The target is a PqqD family protein from unclassified Acidobacteriota.

Target sequence: MNVSGVAFLVSQPDGKATLEVAGRPVFELNPVAALIWENLAVGLPTPEIIAQLARRYNIPEERAASDVTNFIKLLTQYLLLIDDAQLTPG

Starting nanobody, numbered sequentially along the chain: QVQLQESGGGLVQAGDSLRLSCAASGRTSSIDYMGWFRQAPGKEREFVAGINRSGSNTHYADFVKGRFTISRDNVKNTVYLQMNSLKPEDTAVYYCAAYREIDYMRPLSEADYWGQGTQVTVSS

Backbone model:
């Protein structure tokens, strides 16, 4: 599971971010979503993303897991995730 | 409920400046991000500029190229778009958009509230 290469994250000073597509800002992300996106983009496994989110925001891992799950559903809905099978490297 | 009222549009010559205002009223404490879109006849509505609640983050479409500046006054609940070096291509209806706080992510084209628009016409 990887984030799509058509979107580029632009970080902001308050922890928020925008996703740019073709050089245009298309989505706004809150700080939790921006952090999850960055970790997905570098290939961290989901359990590690959950642990980092929980530590960063001082919340139970159960709640961090819910945040990660909910954000991944939105990425799927907006077609911003790609299957590893679609990457078909030789 | 939030109501948005744009003002400051008009007919100007190429190279002129205009300042658009968007006054928010109603339950404005729920508003986080505000911005401007524009729509020329026969074209899709396009993002122009946006600004977060504190004013610390601003976003601009590439066609702005530093000609437009967004700012806000949270005491007056008003967002401004200063438009300098106007071109005939800037002719459009300009819409104010307001966004409540989001859970994770949202398309910028899907604002919670829209104004009725103000016409900007730039003649050559």
């Amino acid at each position: 599971m990887n984030v799509s290469g058509v979107a580029f994250l632009v970080s902001q000073p308050d922890g928020k971010a925008t996703l740019e597509v073709a050089g245009r800002p298309v989505f706004e992300l809150n700080p939790v979503a921006a952090l999850i996106w960055e970790n997905l983009a570098v290939g961290l496994p989901t359990p590690e993303i959950i642990a980092q989110l929980a530590r960063r925001y001082n919340i139970p891992e159960e709640r961090a897991a819910s945040d990660v799950t909910n954000f991944i559903k939105l990425l799927t809905q907006y077609l911003l995730l790609i299957d590893d099978a679609q990457l078909t490297p030789g | 409920q939030v109501q948005l009222q744009e003002s400051g549009g008009g007919l100007v010559q190429a190279g002129d400046s205009l300042r658009l205002s968007c006054a928010a009223s109603g339950r404005t404490s729920s508003i986080d991000y505000m911005g401007w879109f524009r729509q020329a006849p026969g074209k899709e509505r396009e993002f122009v500029a946006g600004i977060n609640r504190s004013g610390s983050n601003t976003h601009y479409a590439d066609f702005v190229k530093g000609r437009f500046t967004i700012s806000r006054d949270n005491v007056k609940n008003t967002v401004y778009l200063q438009m300098n070096s106007l071109k005939p291509e800037d002719t459009a209806v300009y819409y104010c958009a307001a966004y409540r706080e989001i859970d994770y992510m949202r398309p910028l084209s899907e604002a919670d509230y829209w104004g009725q628009g103000t016409q900007v016409t730039v003649s050559s």

All structures and effects on binding here are computed estimates, and none has been tested experimentally.

## Mutant 1: I102P and R106Y

The I102P/R106Y variant should bind less tightly than the running best, our starting nanobody. In the binder's CDR3, I102 rests against target E28, L29 and N30, while R106 makes a backbone hydrogen bond with E28. The mutant cannot be placed reliably on the target, and either swap could be responsible.

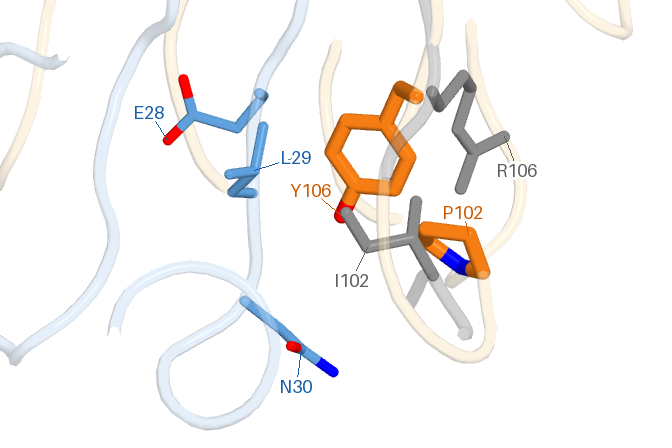
R106Y and I102P near target E28, L29 and N30, with old side chains gray, new ones orange and target residues blue. The close-ups each come from a single predicted structure, whose polar contacts are dashed; only those that persist from model to model count as bonds in the text.

## Mutant 2: Y104F and R106S

With Y104F and R106S, the binder is predicted to underperform the running best. Y104, also in CDR3, lies against target V32, D67, N70, F71 and L74, hydrogen-bonding to D67 and, backbone to backbone, to N30. Phenylalanine keeps the ring without the hydroxyl, but R106 changes too, and the uncertain structure cannot separate their effects.

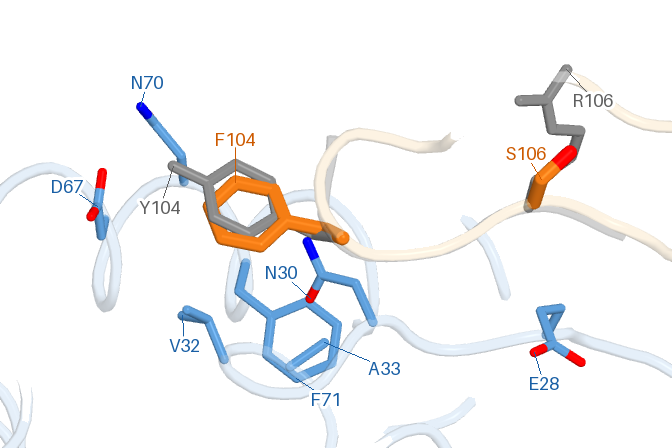
Y104F and R106S near target E28, N30, D67 and F71.

## Mutant 3: D32P and R106P

In terms of predicted binding, D32P with R106P is a step backward. The binder's D32, in CDR1, forms a salt bridge with target K16, though it also sits near the like-charged E28. No dependable complex emerges. Proline removes the charge at 32 and the backbone NH at 106, and either loss might matter.

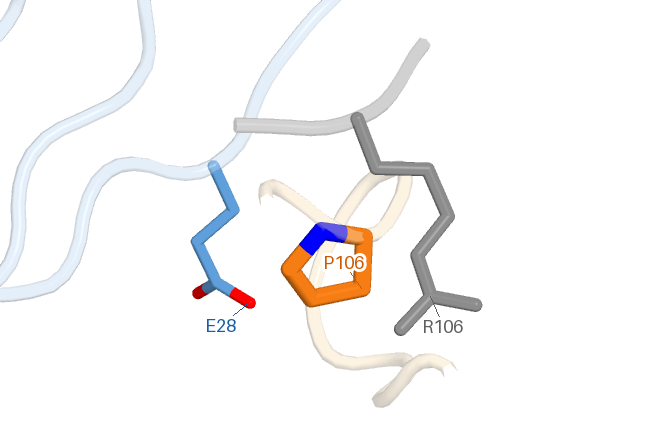
R106P beside target E28.

## Mutant 4: Y104K and E110F

When you put Y104K and E110F into the binder, predicted affinity falls. E110, in CDR3, only grazes target Y78. Lysine might complement target D67, but it gives up the ring that lies against F71 and L74. With the docking unresolved, neither swap can be singled out.

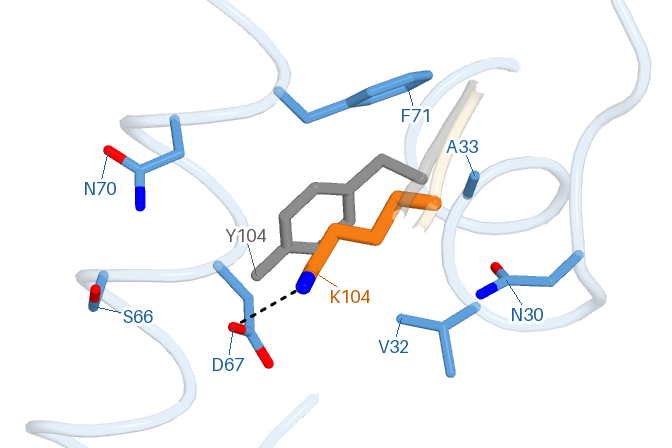
Y104K near target N30, D67, N70 and F71.

## Mutant 5: L108Q

The L108Q variant should bind more weakly than the running best. L108, in CDR3, covers P25 and V26 on a target strand and shares a backbone hydrogen bond with V26. The mutant's position is uncertain, but this lone swap suggests that a polar amide suits the nonpolar patch poorly.

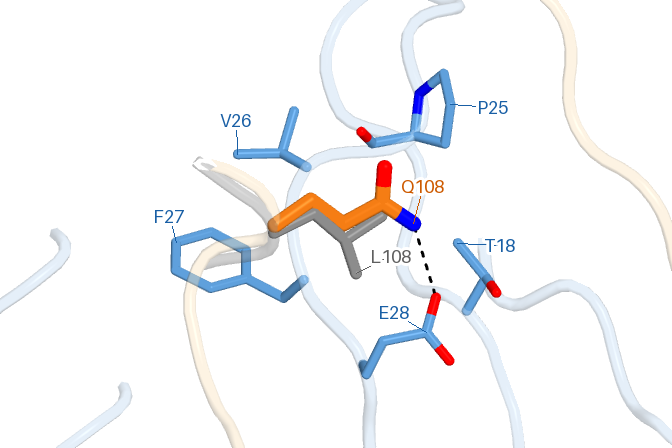
L108Q beside target P25, V26 and F27.

## Mutant 6: R106H

R106H is expected to trail the running best. Histidine could in principle keep the backbone bond to target E28, yet no convincing complex appears, so that contact does not explain the result. Arginine's reach and positive charge may matter beside the acidic E28.

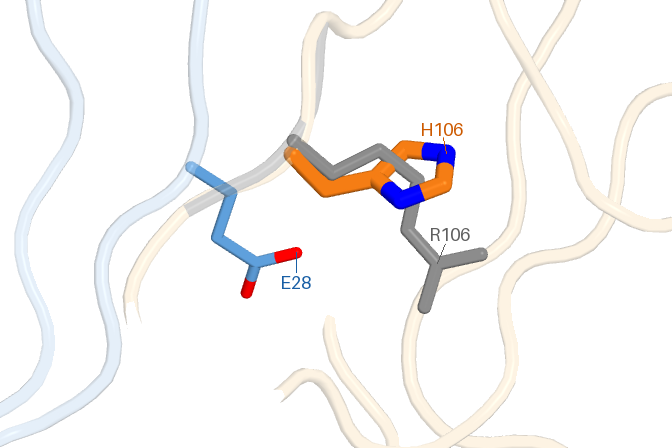
R106H beside target E28.

## Mutant 7: N57K and R106Y

For modeled binding, N57K with R106Y is a loss. N57, in CDR2, touches target Q12, and lysine brings extra length and charge there. The mutant has no trustworthy placement. Losing R106 again is a plausible cause, which leaves the effect of N57K unknown.

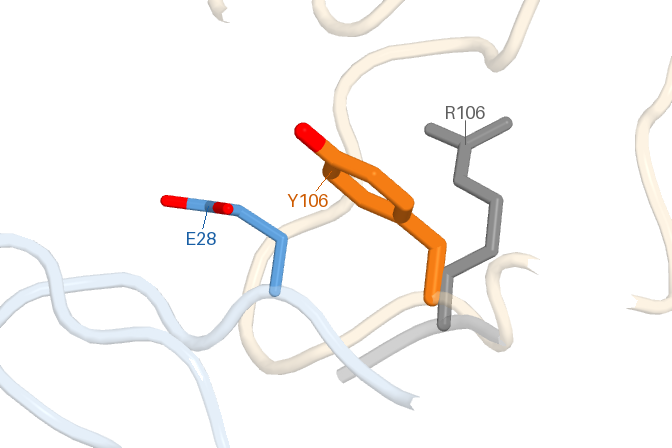
R106Y beside target E28.

## Mutant 8: Y104E and R106N

Put in Y104E and R106N, and computed affinity drops. The new contacts are unclear, but glutamate would bring a negative charge toward target D67 just as the positive charge near target E28 disappears. Both changes could be unfavorable.

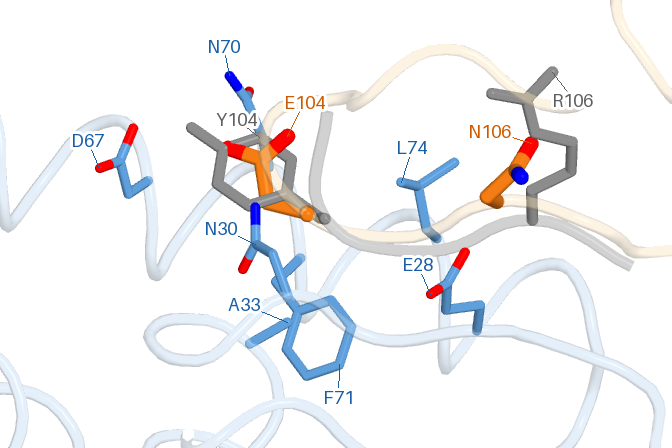
Y104E and R106N near target E28, N30, D67 and F71.

## Mutant 9: Y104D and L108W

The Y104D/L108W variant should hold the target less tightly than the running best. Aspartate replaces the ring near target D67 with a short acid, while tryptophan adds bulk over target P25 and V26. Repulsion and crowding are both possible, though the structure is too doubtful to tell.

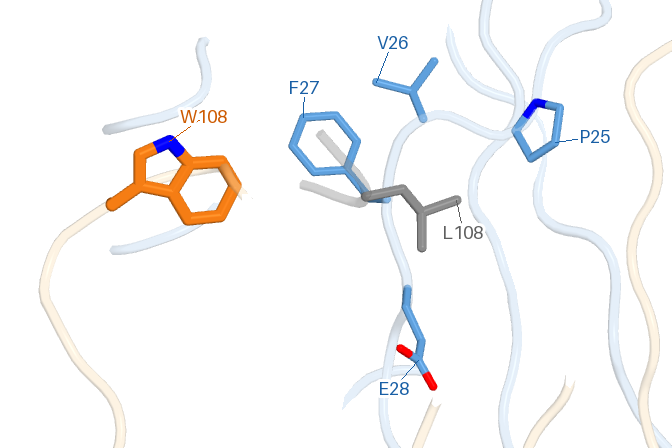
L108W near target P25, V26 and F27, with the variant laid onto the earlier design's pose.

## Mutant 10: D32L and L108G

With D32L and L108G, the binder is predicted to fall short of the running best, and it finds no clear binding position. Leucine cannot form the salt bridge to target K16, and glycine has no side chain to cover P25 and V26. The starting nanobody remains the running best.

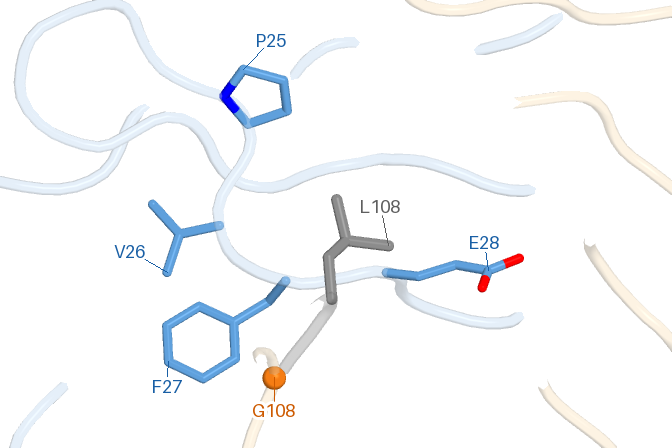
L108G near target P25, V26 and F27, with the variant laid onto the earlier design's pose.

## Mutant 11: N57Q and Y104L

In terms of predicted binding, N57Q with Y104L is neither a gain nor a loss. Q57 still touches target Q12. L104 keeps the backbone bond to target N30 and the contacts with N70, F71 and L74, and it meets A33, but loses V32 and D67. Meanwhile, the binder's R106 gains a salt bridge with target E28. These changes may offset one another, and neither swap is kept.

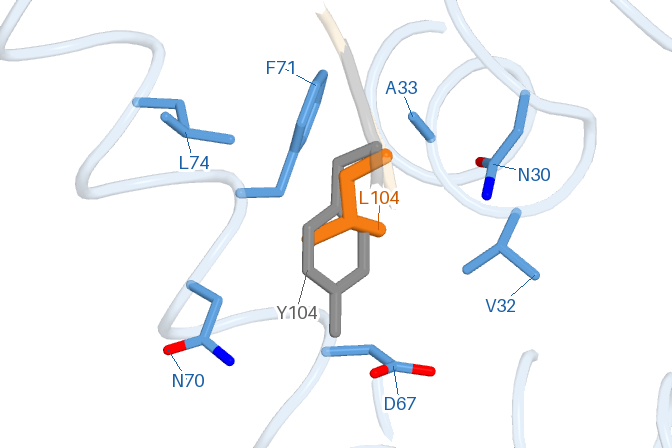
Y104L among target N30, A33, D67, N70, F71 and L74.

## Mutant 12: Y104Q

When you put Y104Q into the binder, predicted affinity rises. Q104 retains the backbone bond to target N30, sits against N70 and F71, and hydrogen-bonds to the backbone of D67 and F71. Those polar links to the helix may outweigh the lost contacts with target V32 and L74. The binder's Y33 also eases away from target E28. This becomes the running best.

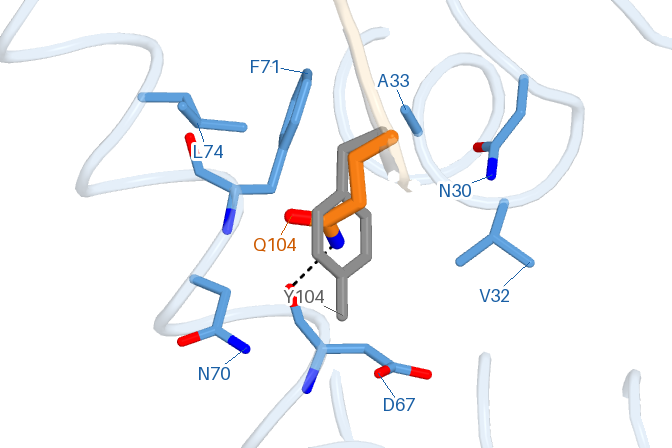
Y104Q among target N30, D67, N70 and F71.

## Mutant 13: S29F and I102G

The S29F/I102G variant should bind far less tightly than the running best. The binder's S29, in CDR1, has no consistent target contact, whereas I102 leans on target E28, L29 and N30. Glycine removes that side chain and may loosen CDR3, but without a credible complex, S29F cannot be cleared.

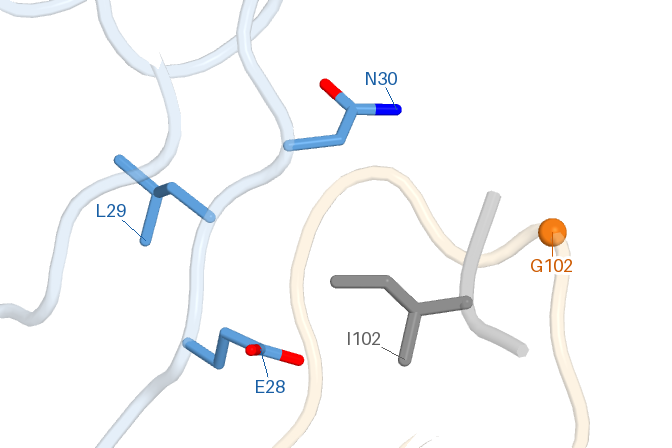
I102G near target E28, L29 and N30.

## Mutant 14: Y33L and L108K

With Y33L and L108K, the binder is expected to lag far behind the running best. Y33, in CDR1, now only brushes target E28, while L108 covers target P25, V26 and F27. The mutant's placement is unreliable. A charge on that nonpolar patch could be costly, consistent with L108Q, although Y33L may contribute.

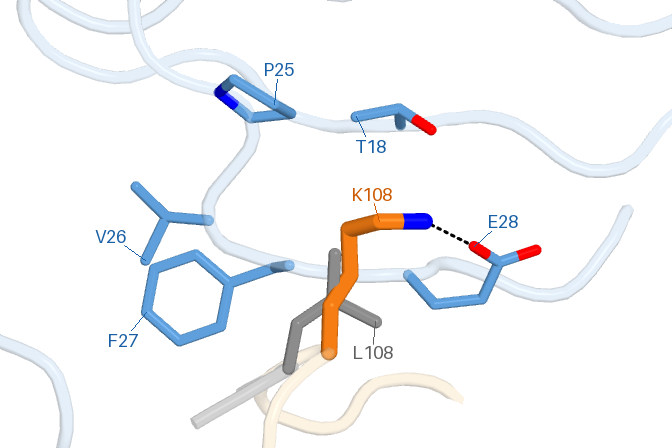
L108K beside target P25, V26 and F27.

## Mutant 15: Y33S and M105I

For predicted binding, Y33S with M105I is a large improvement. The small S33 hydrogen-bonds to target E28, which tyrosine hardly reached. In CDR3, M105 occupies a hydrophobic pocket of target F27, L29, F71, L74, L75 and Y78. The shorter, branched I105 keeps F27, L29, F71 and L74, perhaps fitting more snugly.

Elsewhere, the binder's N57 gains contact with target P13, its H59 meets target P25, and its D32 no longer sits close to target E28. Neither swap can take sole credit, and both join Q104 in the new running best.

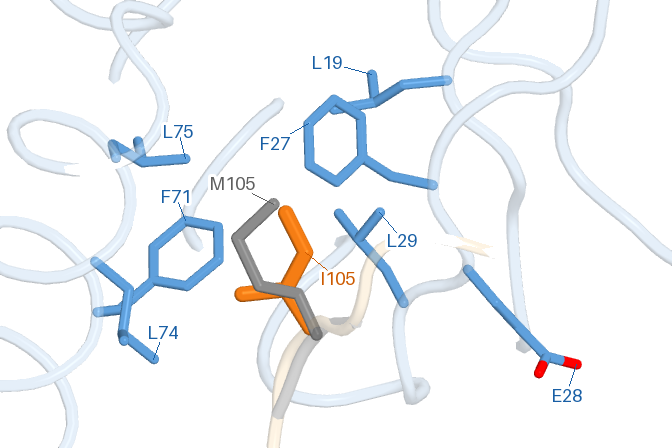
M105I among target F27, L29, F71 and L74.

## Mutant 16: I105W

Put I105W into the binder, and modeled affinity falls sharply. No well-defined complex remains. The pocket around target F27, L29, F71 and L74 accepts methionine and isoleucine, so tryptophan's rigid double ring is probably too large. I105 stays.

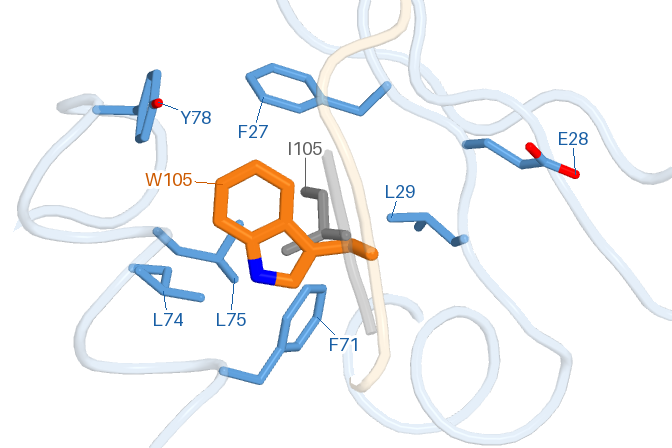
I105W among target F27, L29, F71 and L74.

## Mutant 17: I102V and Q104Y

The I102V/Q104Y variant should bind more tightly than the running best. V102 keeps contact with target E28 and N30 but lets go of L29. The restored Y104 gives up glutamine's hydrogen bond to target N70, bonds to D67 and lies along D67, N70, F71 and L74, with the N30 backbone bond intact. The binder's I105 also reaches target Y78, although its D32 is again near target E28.

Glutamine beat tyrosine earlier, so either the preference depends on neighboring residues or I102V supplies the gain. Both swaps are kept.

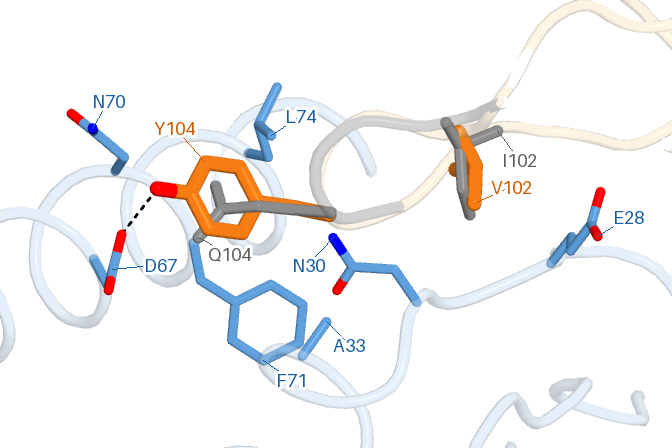
Q104Y and I102V near target E28, N30, D67, N70, F71 and L74.

## What this target wants

The best design overall is mutant 17, which differs from the start by Y33S, I102V and M105I. It is predicted to bind far better, with a confidently modeled interface.

Final sequence: QVQLQESGGGLVQAGDSLRLSCAASGRTSSIDSMGWFRQAPGKEREFVAGINRSGSNTHYADFVKGRFTISRDNVKNTVYLQMNSLKPEDTAVYYCAAYREVDYIRPLSEADYWGQGTQVTVSS

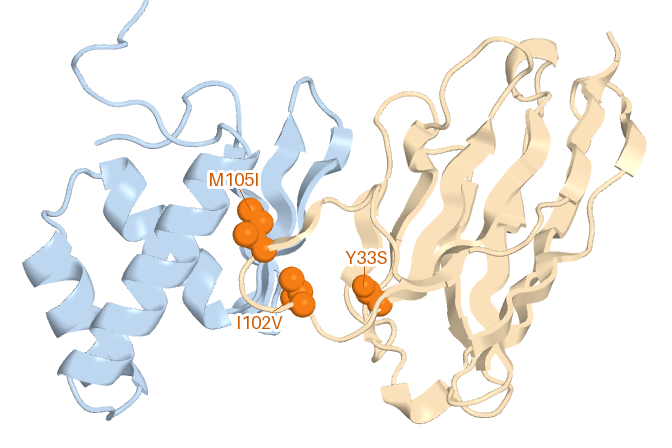
The final complex, with the target pale blue, the binder pale orange and side chains that differ from the start as orange spheres.

The predictions favor a CDR3 that makes backbone hydrogen bonds from positions 104, 106 and 108 to target N30, E28 and V26. They favor a medium-sized hydrophobic residue at 105, with isoleucine in the best design, for the pocket around target F27, L29, F71 and L74. The binder's P107 touches F27 and Y78 beside it. Leucine suits 108, over target P25, V26 and F27, and valine or isoleucine suits 102. Position 104 accommodates uncharged tyrosine, glutamine or leucine against the target helix.

Around target E28, the models favor arginine at 106 for a salt bridge and serine at 33 for a hydrogen bond. The binder's D32 pairs with target K16, and its N52 and N57 hydrogen-bond to target D14.

The clearest things to avoid, judging by single swaps, are tryptophan at 105, glutamine at 108 and histidine at 106. Every other replacement of R106 or L108 also lowers predicted binding, as do charges at 104 and glycine or proline at 102, but those appear only in paired swaps, so the evidence is weaker.